A protein surface that mixes leucines with lysines and aspartates poses a chemical problem: a binder must cover the nonpolar side chains without stripping nearby charges of water and leaving them unpaired. Such a surface is found on the largely helical site considered here, on the UPF0122 protein MCORR_v1c00630 from Entomoplasmataceae. The binder is a nanobody. All structures and binding effects described here are inferred by computation, not observed in experiments.

Target sequence: MMKNRVEKNIEISKLFDCYKNLLTDKQVEYFELYFAEDLSFQEIADEKSISKTAVHDAINKIINILKDLESKLKLSEKKEKINLLLNQYESDNSKINEILQKIKEIN

Starting nanobody: QLQLVESGGGLVQAGGSMRLSCAASGSISDNVYGWHRQAPGKQRELVAAIKREHIYDDDSVKGRFTISRDNTKNTVYLQMNSLKVEDTAVYYCARLDVLRGPKMYWGQGTQVTVSS

Predicted starting complex, target first:
């Protein structure tokens, strides 16, 4: 049960990293309060002076948008495939490893 | 330096049509391009995005707006049909570049005004 929520948060955080620039500033703020700062729905509702239901609906809408973007654009999937390939080709040549590390930092 | 230049905005009657163009200074290849809009008093929001042949449409414009691209002209288009007063906004062309981390590049915007 706890592992399921942690796994869900990791998966959705990967999508957020890919797509956050396509969200509104308000949506980014709600995502970060909930997923990064780990505030409860009630704590966010108190901070924003809105109902707990409004917070719940906002967070769910953000999750659905992120999933819809990924289903269509596949940016997170492509990034993970690139990272797996980069990890597979690590070398004892320091110049090659410097280049691989710079590519990973871009991803 | 990447530059995005929008054109095609202006005044249109409700129910009318308009096509926006976004000329990119370089190849549009595999990058994600999108149209965003910002109405008075509202946040800038994604309207549509395209990567190669794959298209995302926001629900508010689905069936009315069509994003497309022409690789030979390095241009991205937004065909807007059945325009409503609520579509009045500044429309921005944008590119999402993921190779150097998520970074957005923005055009200067073009005004679309829909009159009743």
């Amino acid at each position: 049960m706890m592992k399921n929520r942690v796994e869900k948060n990791i998966e959705i955080s990967k999508l957020f990293d890919c797509y956050k620039n396509l969200l509104t500033d308000k949506q980014v703020e709600y995502f970060e309060l909930y997923f990064a700062e780990d505030l409860s729905f009630q704590e966010i509702a108190d901070e924003k002076s809105i109902s707990k239901t409004a917070v719940h609906d906002a967070i769910n809408k953000i999750i659905n948008i992120l999933k819809d973007l990924e289903s269509k654009l596949k940016l997170s999937e492509k990034k993970e495939k690139i990272n797996l390939l980069l990890n597979q080709y690590e070398s004892d040549n320091s110049k090659i490893n410097e280049i691989l590390q710079k590519i990973k930092e871009i991803n | 330096q990447l530059q995005l230049v929008e054109s095609g905005g202006g005044l249109v009657q409700a129910g009318g049509s308009m096509r926006l163009s976004c000329a990119a200074s370089g190849s549009i290849s595999d990058n994600v391009y999108g149209w965003h809009r910002q109405a008075p008093g509202k946040q800038r929001e994604l309207v549509a995005a395209i990567k190669r042949e794959h298209i995302y449409d926001d629900d508010s414009v689905k069936g009315r707006f069509t994003i497309s691209r022409d690789n030979t002209k390095n241009t991205v288009y937004l065909q807007m049909n059945s325009l409503k007063v609520e579509d009045t906004a500044v429309y921005y062309c944008a590119r999402l570049d993921v190779l150097r981390g998520p970074k957005m590049y923005w055009g200067q915007g073009t005004q679309v005004t829909v009159s009743s």

Residues are numbered sequentially along each chain, not by an antibody scheme. Each mutant is made from the best design so far and compared with it.

## Mutant 1: M104T

Met104, in the nanobody's CDR3, lies against target Asn21 and Leu22. Replacing it with threonine is predicted to diminish binding sharply, and no reliable pose emerges. Threonine is short and branches near the backbone, so it probably cannot reach the surface that the long, flexible methionine covers.

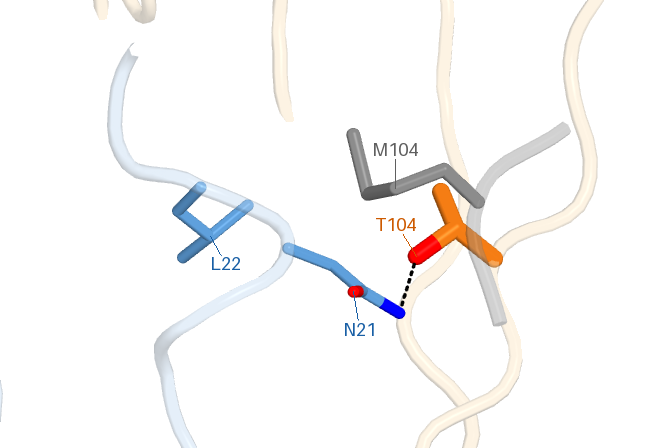
M104T beside target Asn21 and Leu22, with the old side chain in gray, the new one in orange and target residues in blue. These views use one predicted model apiece and draw its polar contacts as dashes; some don't hold up in repeat predictions, and the text doesn't count them.

## Mutant 2: V32Y

In CDR1, Val32 makes a nonpolar contact with target Leu75. With tyrosine here, the nanobody is far less likely to bind, by the model. Its placement becomes uncertain, plausibly because a space suited to valine cannot hold a large aromatic ring.

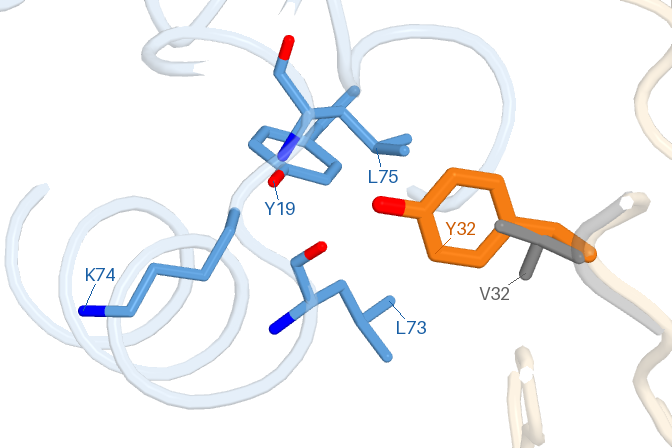
V32Y laid onto the earlier design's pose, with target Tyr19, Leu73, Lys74 and Leu75.

## Mutant 3: A49G

Ala49 of CDR2 only grazes target Leu73, and glycine removes its methyl group. The mutant is predicted to bind much worse and has no dependable pose. So slight a contact hardly explains the loss; glycine may instead loosen the nanobody's own structure.

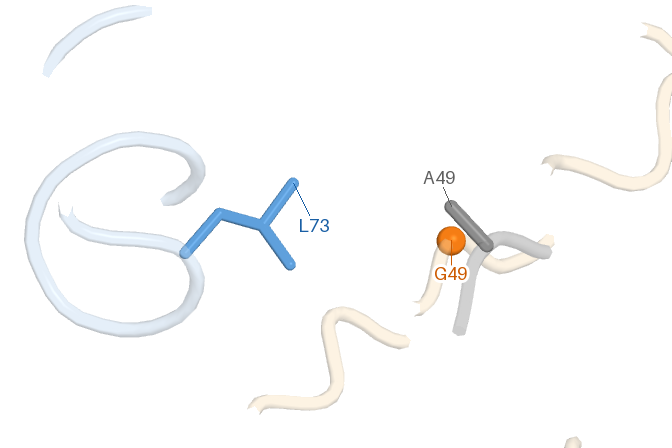
A49G near target Leu73.

## Mutant 4: V32A/L99W

This pair shrinks Val32, which touches target Leu75, and enlarges CDR3 Leu99, which brushes target Ile106 and Asn107. Predicted binding is about unchanged, and neither substitution is kept.

Ala32 still meets target Leu75, as nanobody Leu96 now does, and Trp99 reaches target Ile82 and Ile103. However, the backbone of nanobody Pro102 loses its hydrogen bond to target Asn21. The gains and losses may cancel.

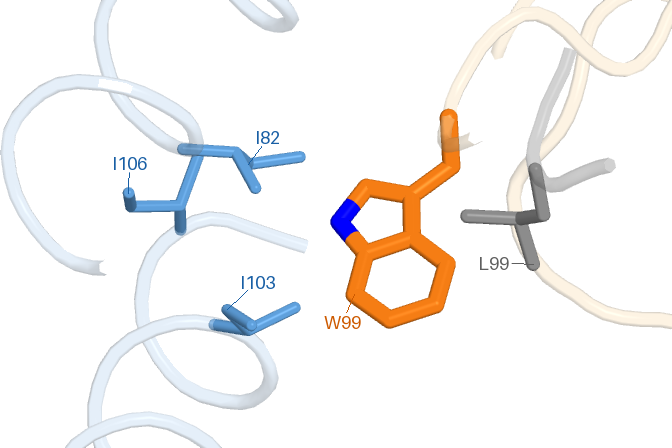
L99W with target Ile82, Ile103 and Ile106.

## Mutant 5: L96I

Leu96 in CDR3 rests on target Leu22. Its isomer isoleucine is predicted to diminish binding, and the complex cannot be placed with confidence. The two side chains share size and nonpolar character, so the position of the branch is the likely issue.

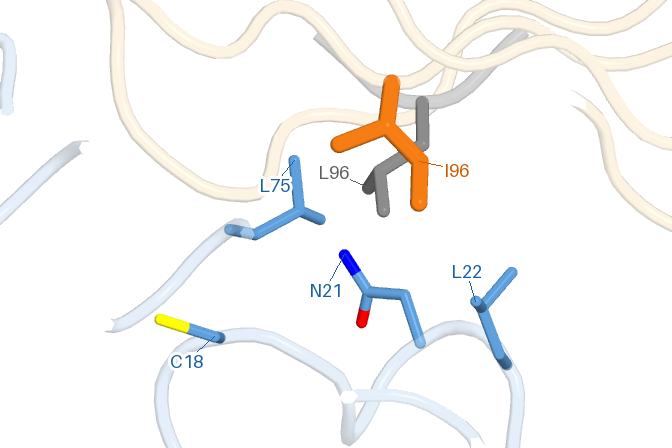
L96I among target Cys18, Asn21, Leu22 and Leu75.

## Mutant 6: K51L/Y56F

Both substitutions fall in CDR2. Lys51 touches target Leu75 and sits near the like charge of target Lys78, while Tyr56 covers target Asp68 and Leu69. By the model, the double mutant is far less likely to bind. It has no trustworthy pose, and this comparison cannot separate the loss of the lysine from that of the tyrosine's hydroxyl.

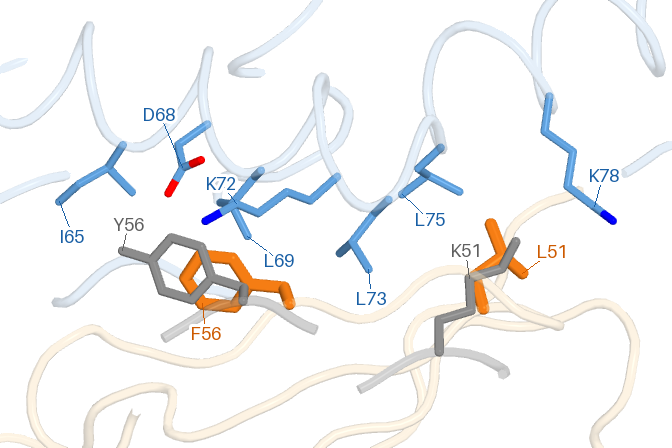
K51L/Y56F with target Ile65, Asp68, Leu69, Lys72, Leu73, Leu75 and Lys78.

## Mutant 7: L99I

Leu99, in marginal contact with target Ile106 and Asn107, becomes isoleucine. The mutant is predicted to bind about equally well and is not carried forward. Ile99 sits more firmly against target Ile106, but that contact seems to add little.

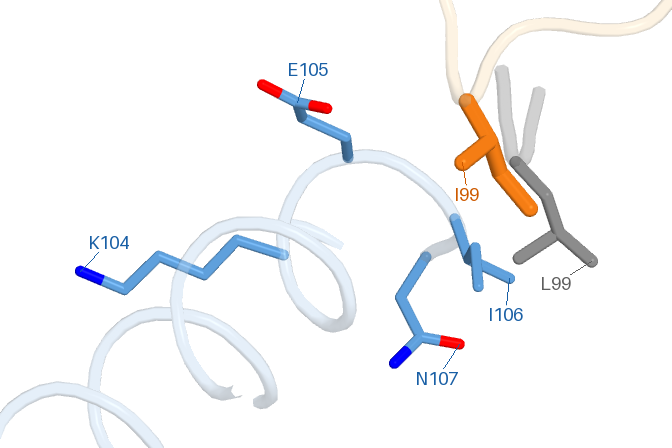
L99I beside target Lys104, Glu105, Ile106 and Asn107.

## Mutant 8: L99F/M104H

Rings replace two CDR3 side chains: Leu99, at the edge of target Ile106 and Asn107, and Met104, on target Asn21 and Leu22. Together they are predicted to diminish binding greatly, leaving no convincing pose. Position 99 has tolerated other nonpolar residues, so suspicion falls on the rigid, polar His104, although its effect is not isolated.

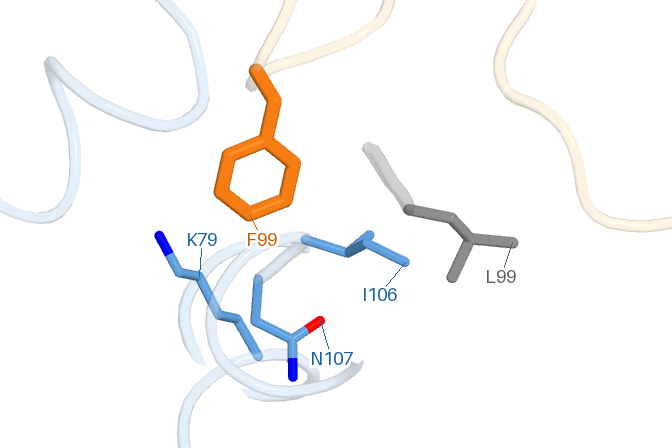
L99F laid onto the earlier design's pose, with target Lys79, Ile106 and Asn107.

## Mutant 9: L96V

Valine shortens the side chain with which Leu96 meets target Leu22. This nanobody is predicted to bind far worse, and its position on the target is unresolved. Valine branches early like isoleucine and has one carbon fewer, which may add poor reach to poor shape.

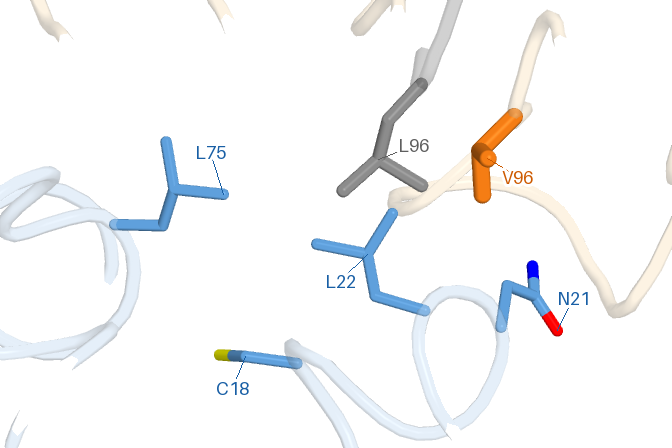
L96V among target Cys18, Asn21, Leu22 and Leu75.

## Mutant 10: Y56M

The ring of Tyr56, lying over target Asp68 and Leu69, gives way to methionine. The model makes binding much less likely and offers no reliable pose. A flexible chain presumably cannot stand in for the flat ring, its hydroxyl, or both.

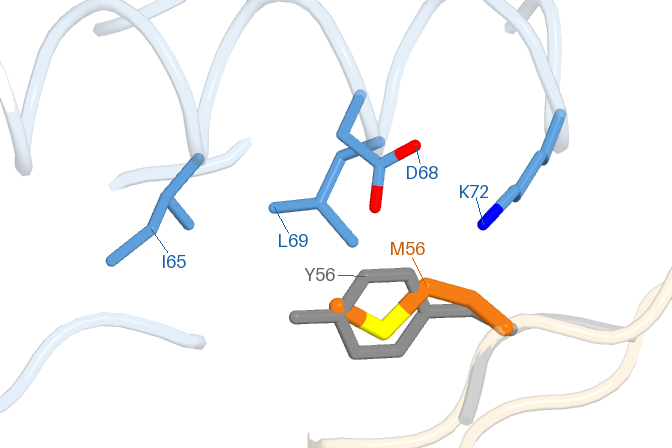
Y56M with target Ile65, Asp68, Leu69 and Lys72.

## Mutant 11: P102N

Pro102 in CDR3 forms a hydrogen bond to target Asn21 through its own backbone. Asparagine here is predicted to boost binding, and this mutant replaces the starting nanobody as the best design so far.

Asn102 keeps that bond and adds another to the backbone of target Asp17, while nanobody Arg100 loses contact with target Ile106. An amide can donate hydrogen bonds where proline cannot, which probably helps, though freeing the loop from proline's ring may also matter.

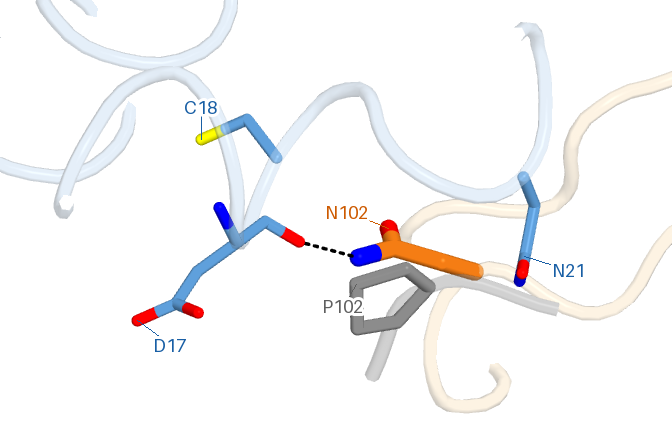
P102N beside target Asp17, Cys18 and Asn21.

## Mutant 12: L96Y

Tyrosine takes the place of Leu96 against target Leu22. The result is predicted to bind much worse. The nanobody adopts a different pose, with Tyr96 on target Ile10, suggesting that the ring does not fit the original site. Smaller, larger and differently branched replacements all point to a close fit for leucine.

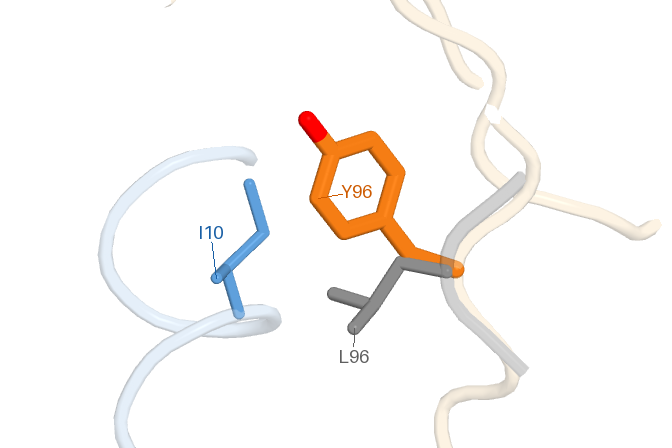
L96Y with target Ile10, the old binder laid onto the new pose.

## Mutant 13: R52P/L99D

Arg52 of CDR2, near the like charge of target Lys78, becomes proline, and Leu99, just touching target Ile106, becomes aspartate. The pair is predicted to diminish binding and is dropped.

Pro52 has no steady target contact, and Asp99 still only skims target Ile106. Nanobody Lys51 leaves target Leu75 and Lys78 to touch target Leu73 and hydrogen-bond to its backbone, while nanobody His54 settles on target Lys72. These contacts do not explain the loss; proline may strain CDR2, or aspartate may suit its nonpolar neighbor poorly.

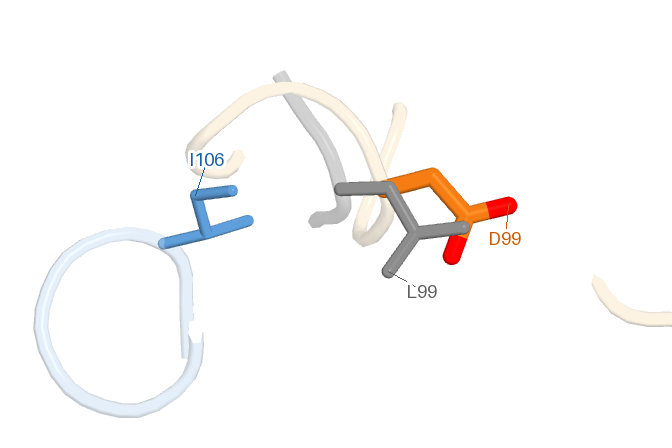
L99D near target Ile106.

## Mutant 14: M104Q

Glutamine roughly matches the length of Met104, which spans target Asn21 and Leu22. The mutant is far less likely to bind, by the model, and lacks a well-defined pose. Reach alone is apparently insufficient: covering target Leu22 seems to require a nonpolar side chain as well.

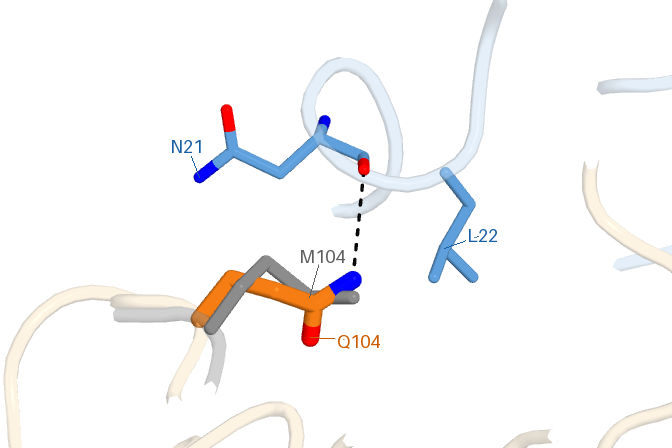
M104Q beside target Asn21 and Leu22.

## Mutant 15: H54G

In the best design so far, His54 of CDR2 makes only glancing contact with target Lys72 and Leu73. The glycine mutant is predicted to bind better, so H54G is carried forward with P102N. The contacts stay just as faint and do not account for the gain. Glycine may let the loop turn more comfortably.

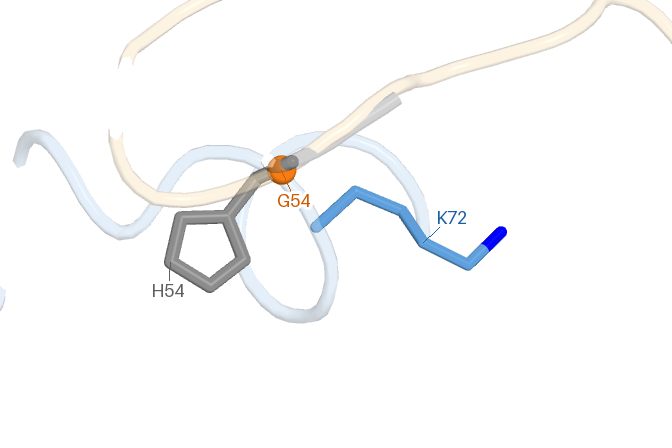
H54G near target Lys72.

## Mutant 16: K51L/D57Y

Lys51, against target Leu75 and near target Lys78, becomes leucine, while Asp57, also in CDR2 and at the fringe of target Asp68, becomes tyrosine. The combination is predicted to boost binding, and both substitutions are kept.

Leu51 lies against target Leu73, and Tyr57 scarcely touches target Asp68. Nanobody Val32 loses target Leu75, and nanobody Arg52 comes near target Lys78. Each substitution removes a charge from the vicinity of a like charge, which may help, but neither can be credited alone. The presence of K51L here casts suspicion on Y56F in mutant 6, although the backgrounds differ.

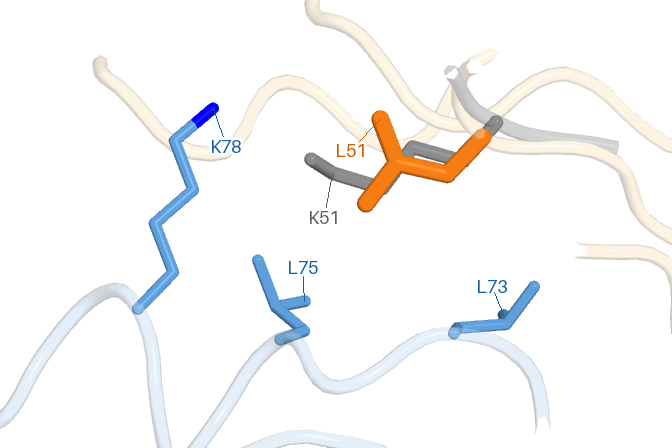
K51L with target Leu73, Leu75 and Lys78.

## Mutant 17: A49Y/N102L

Ala49, lightly touching target Leu73, becomes tyrosine. Asn102, now hydrogen-bonded to the backbone of target Cys18 and through its own backbone to target Asn21, becomes leucine. This mutant is predicted to bind far worse.

Tyr49 reaches target Leu22. Leu102 keeps the bond to target Asn21 but only rests against target Cys18. The lost hydrogen bond, crowding around target Leu22, or both could be responsible.

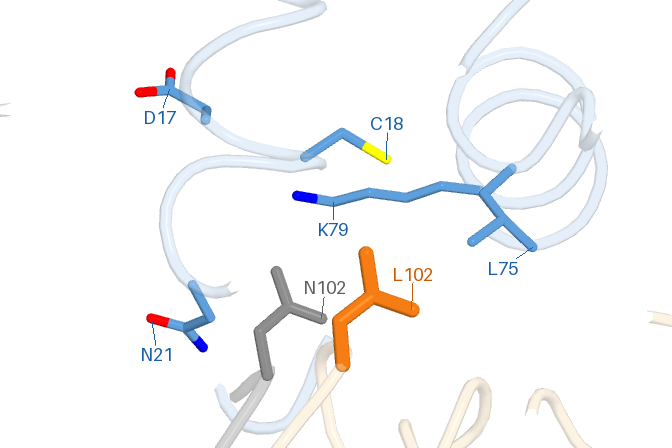
N102L with target Asp17, Cys18, Asn21, Leu75 and Lys79.

## Mutant 18: V98E

Val98 in CDR3 sits against target Leu75. Glutamate here makes the nanobody much less likely to bind, by the model. Glu98 merely brushes target Asn21, and framework Gln43 loses its hydrogen bond to target Thr24. A carboxylate is costly to bury against leucine, and avoiding that cost may disturb the wider interface.

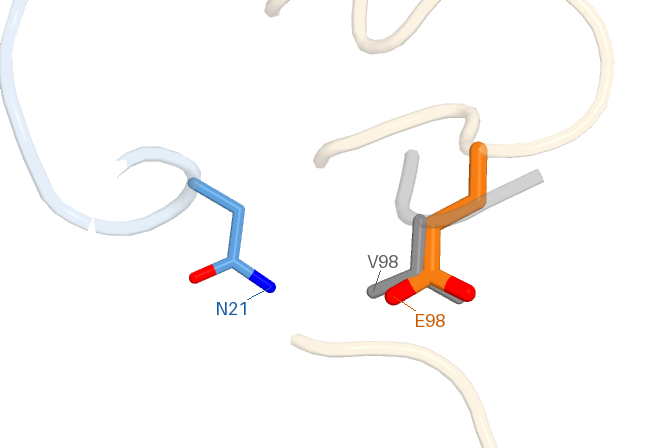
V98E with target Asn21, the old binder laid onto the new pose.

## What the target wants from a binder

The best design overall is mutant 16, which carries K51L/H54G/D57Y/P102N. It is predicted to bind far better than the starting nanobody, and its interface is modelled with confidence.

Final nanobody: QLQLVESGGGLVQAGGSMRLSCAASGSISDNVYGWHRQAPGKQRELVAAILREGIYYDDSVKGRFTISRDNTKNTVYLQMNSLKVEDTAVYYCARLDVLRGNKMYWGQGTQVTVSS

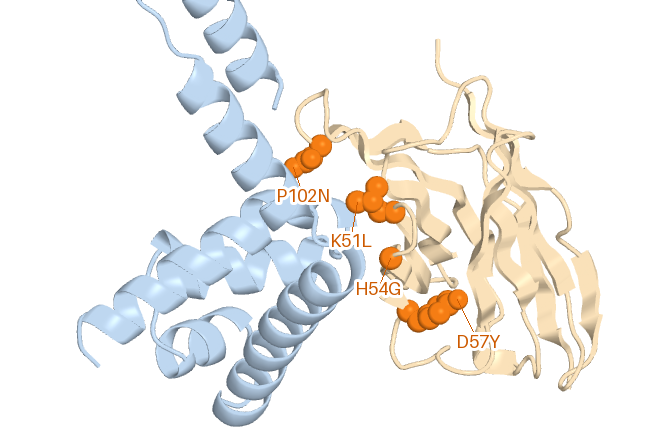
The whole final complex, with the target in pale blue, the nanobody in pale orange and the side chains that differ from the start as orange spheres.

The predictions favor a closely fitted, largely nonpolar cover for the target's leucines. Target Leu22 is surrounded by nanobody Leu96 and Met104, both preferred over every replacement tried, and by framework His36 and Leu46, which are not varied. Nanobody Val98 covers target Leu75, Leu51 meets target Leu73, and Tyr56 lays its ring over target Asp68 and Leu69.

Polar contacts border this patch. Asparagine is favored at nanobody position 102, where it can hydrogen-bond to the target backbone. In the final model, framework Gln43 bonds to target Thr24 and the backbone of target Asp25 and Lys26, and framework Lys62 forms a salt bridge with target Asp68, though neither is tested by substitution. In CDR2, the predictions favor glycine at 54 and the uncharged pair Leu51 and Tyr57. Position 99 in CDR3 accepts other nonpolar side chains without clear gain.

The predictions argue against a bulky ring at nanobody positions 32 and 96, early branching at 96, glycine at 49, methionine at 56, a negative charge at 98 and polar replacements at 104. They favor preserving the nonpolar center and adjusting hydrogen bonding, charge and loop flexibility around it.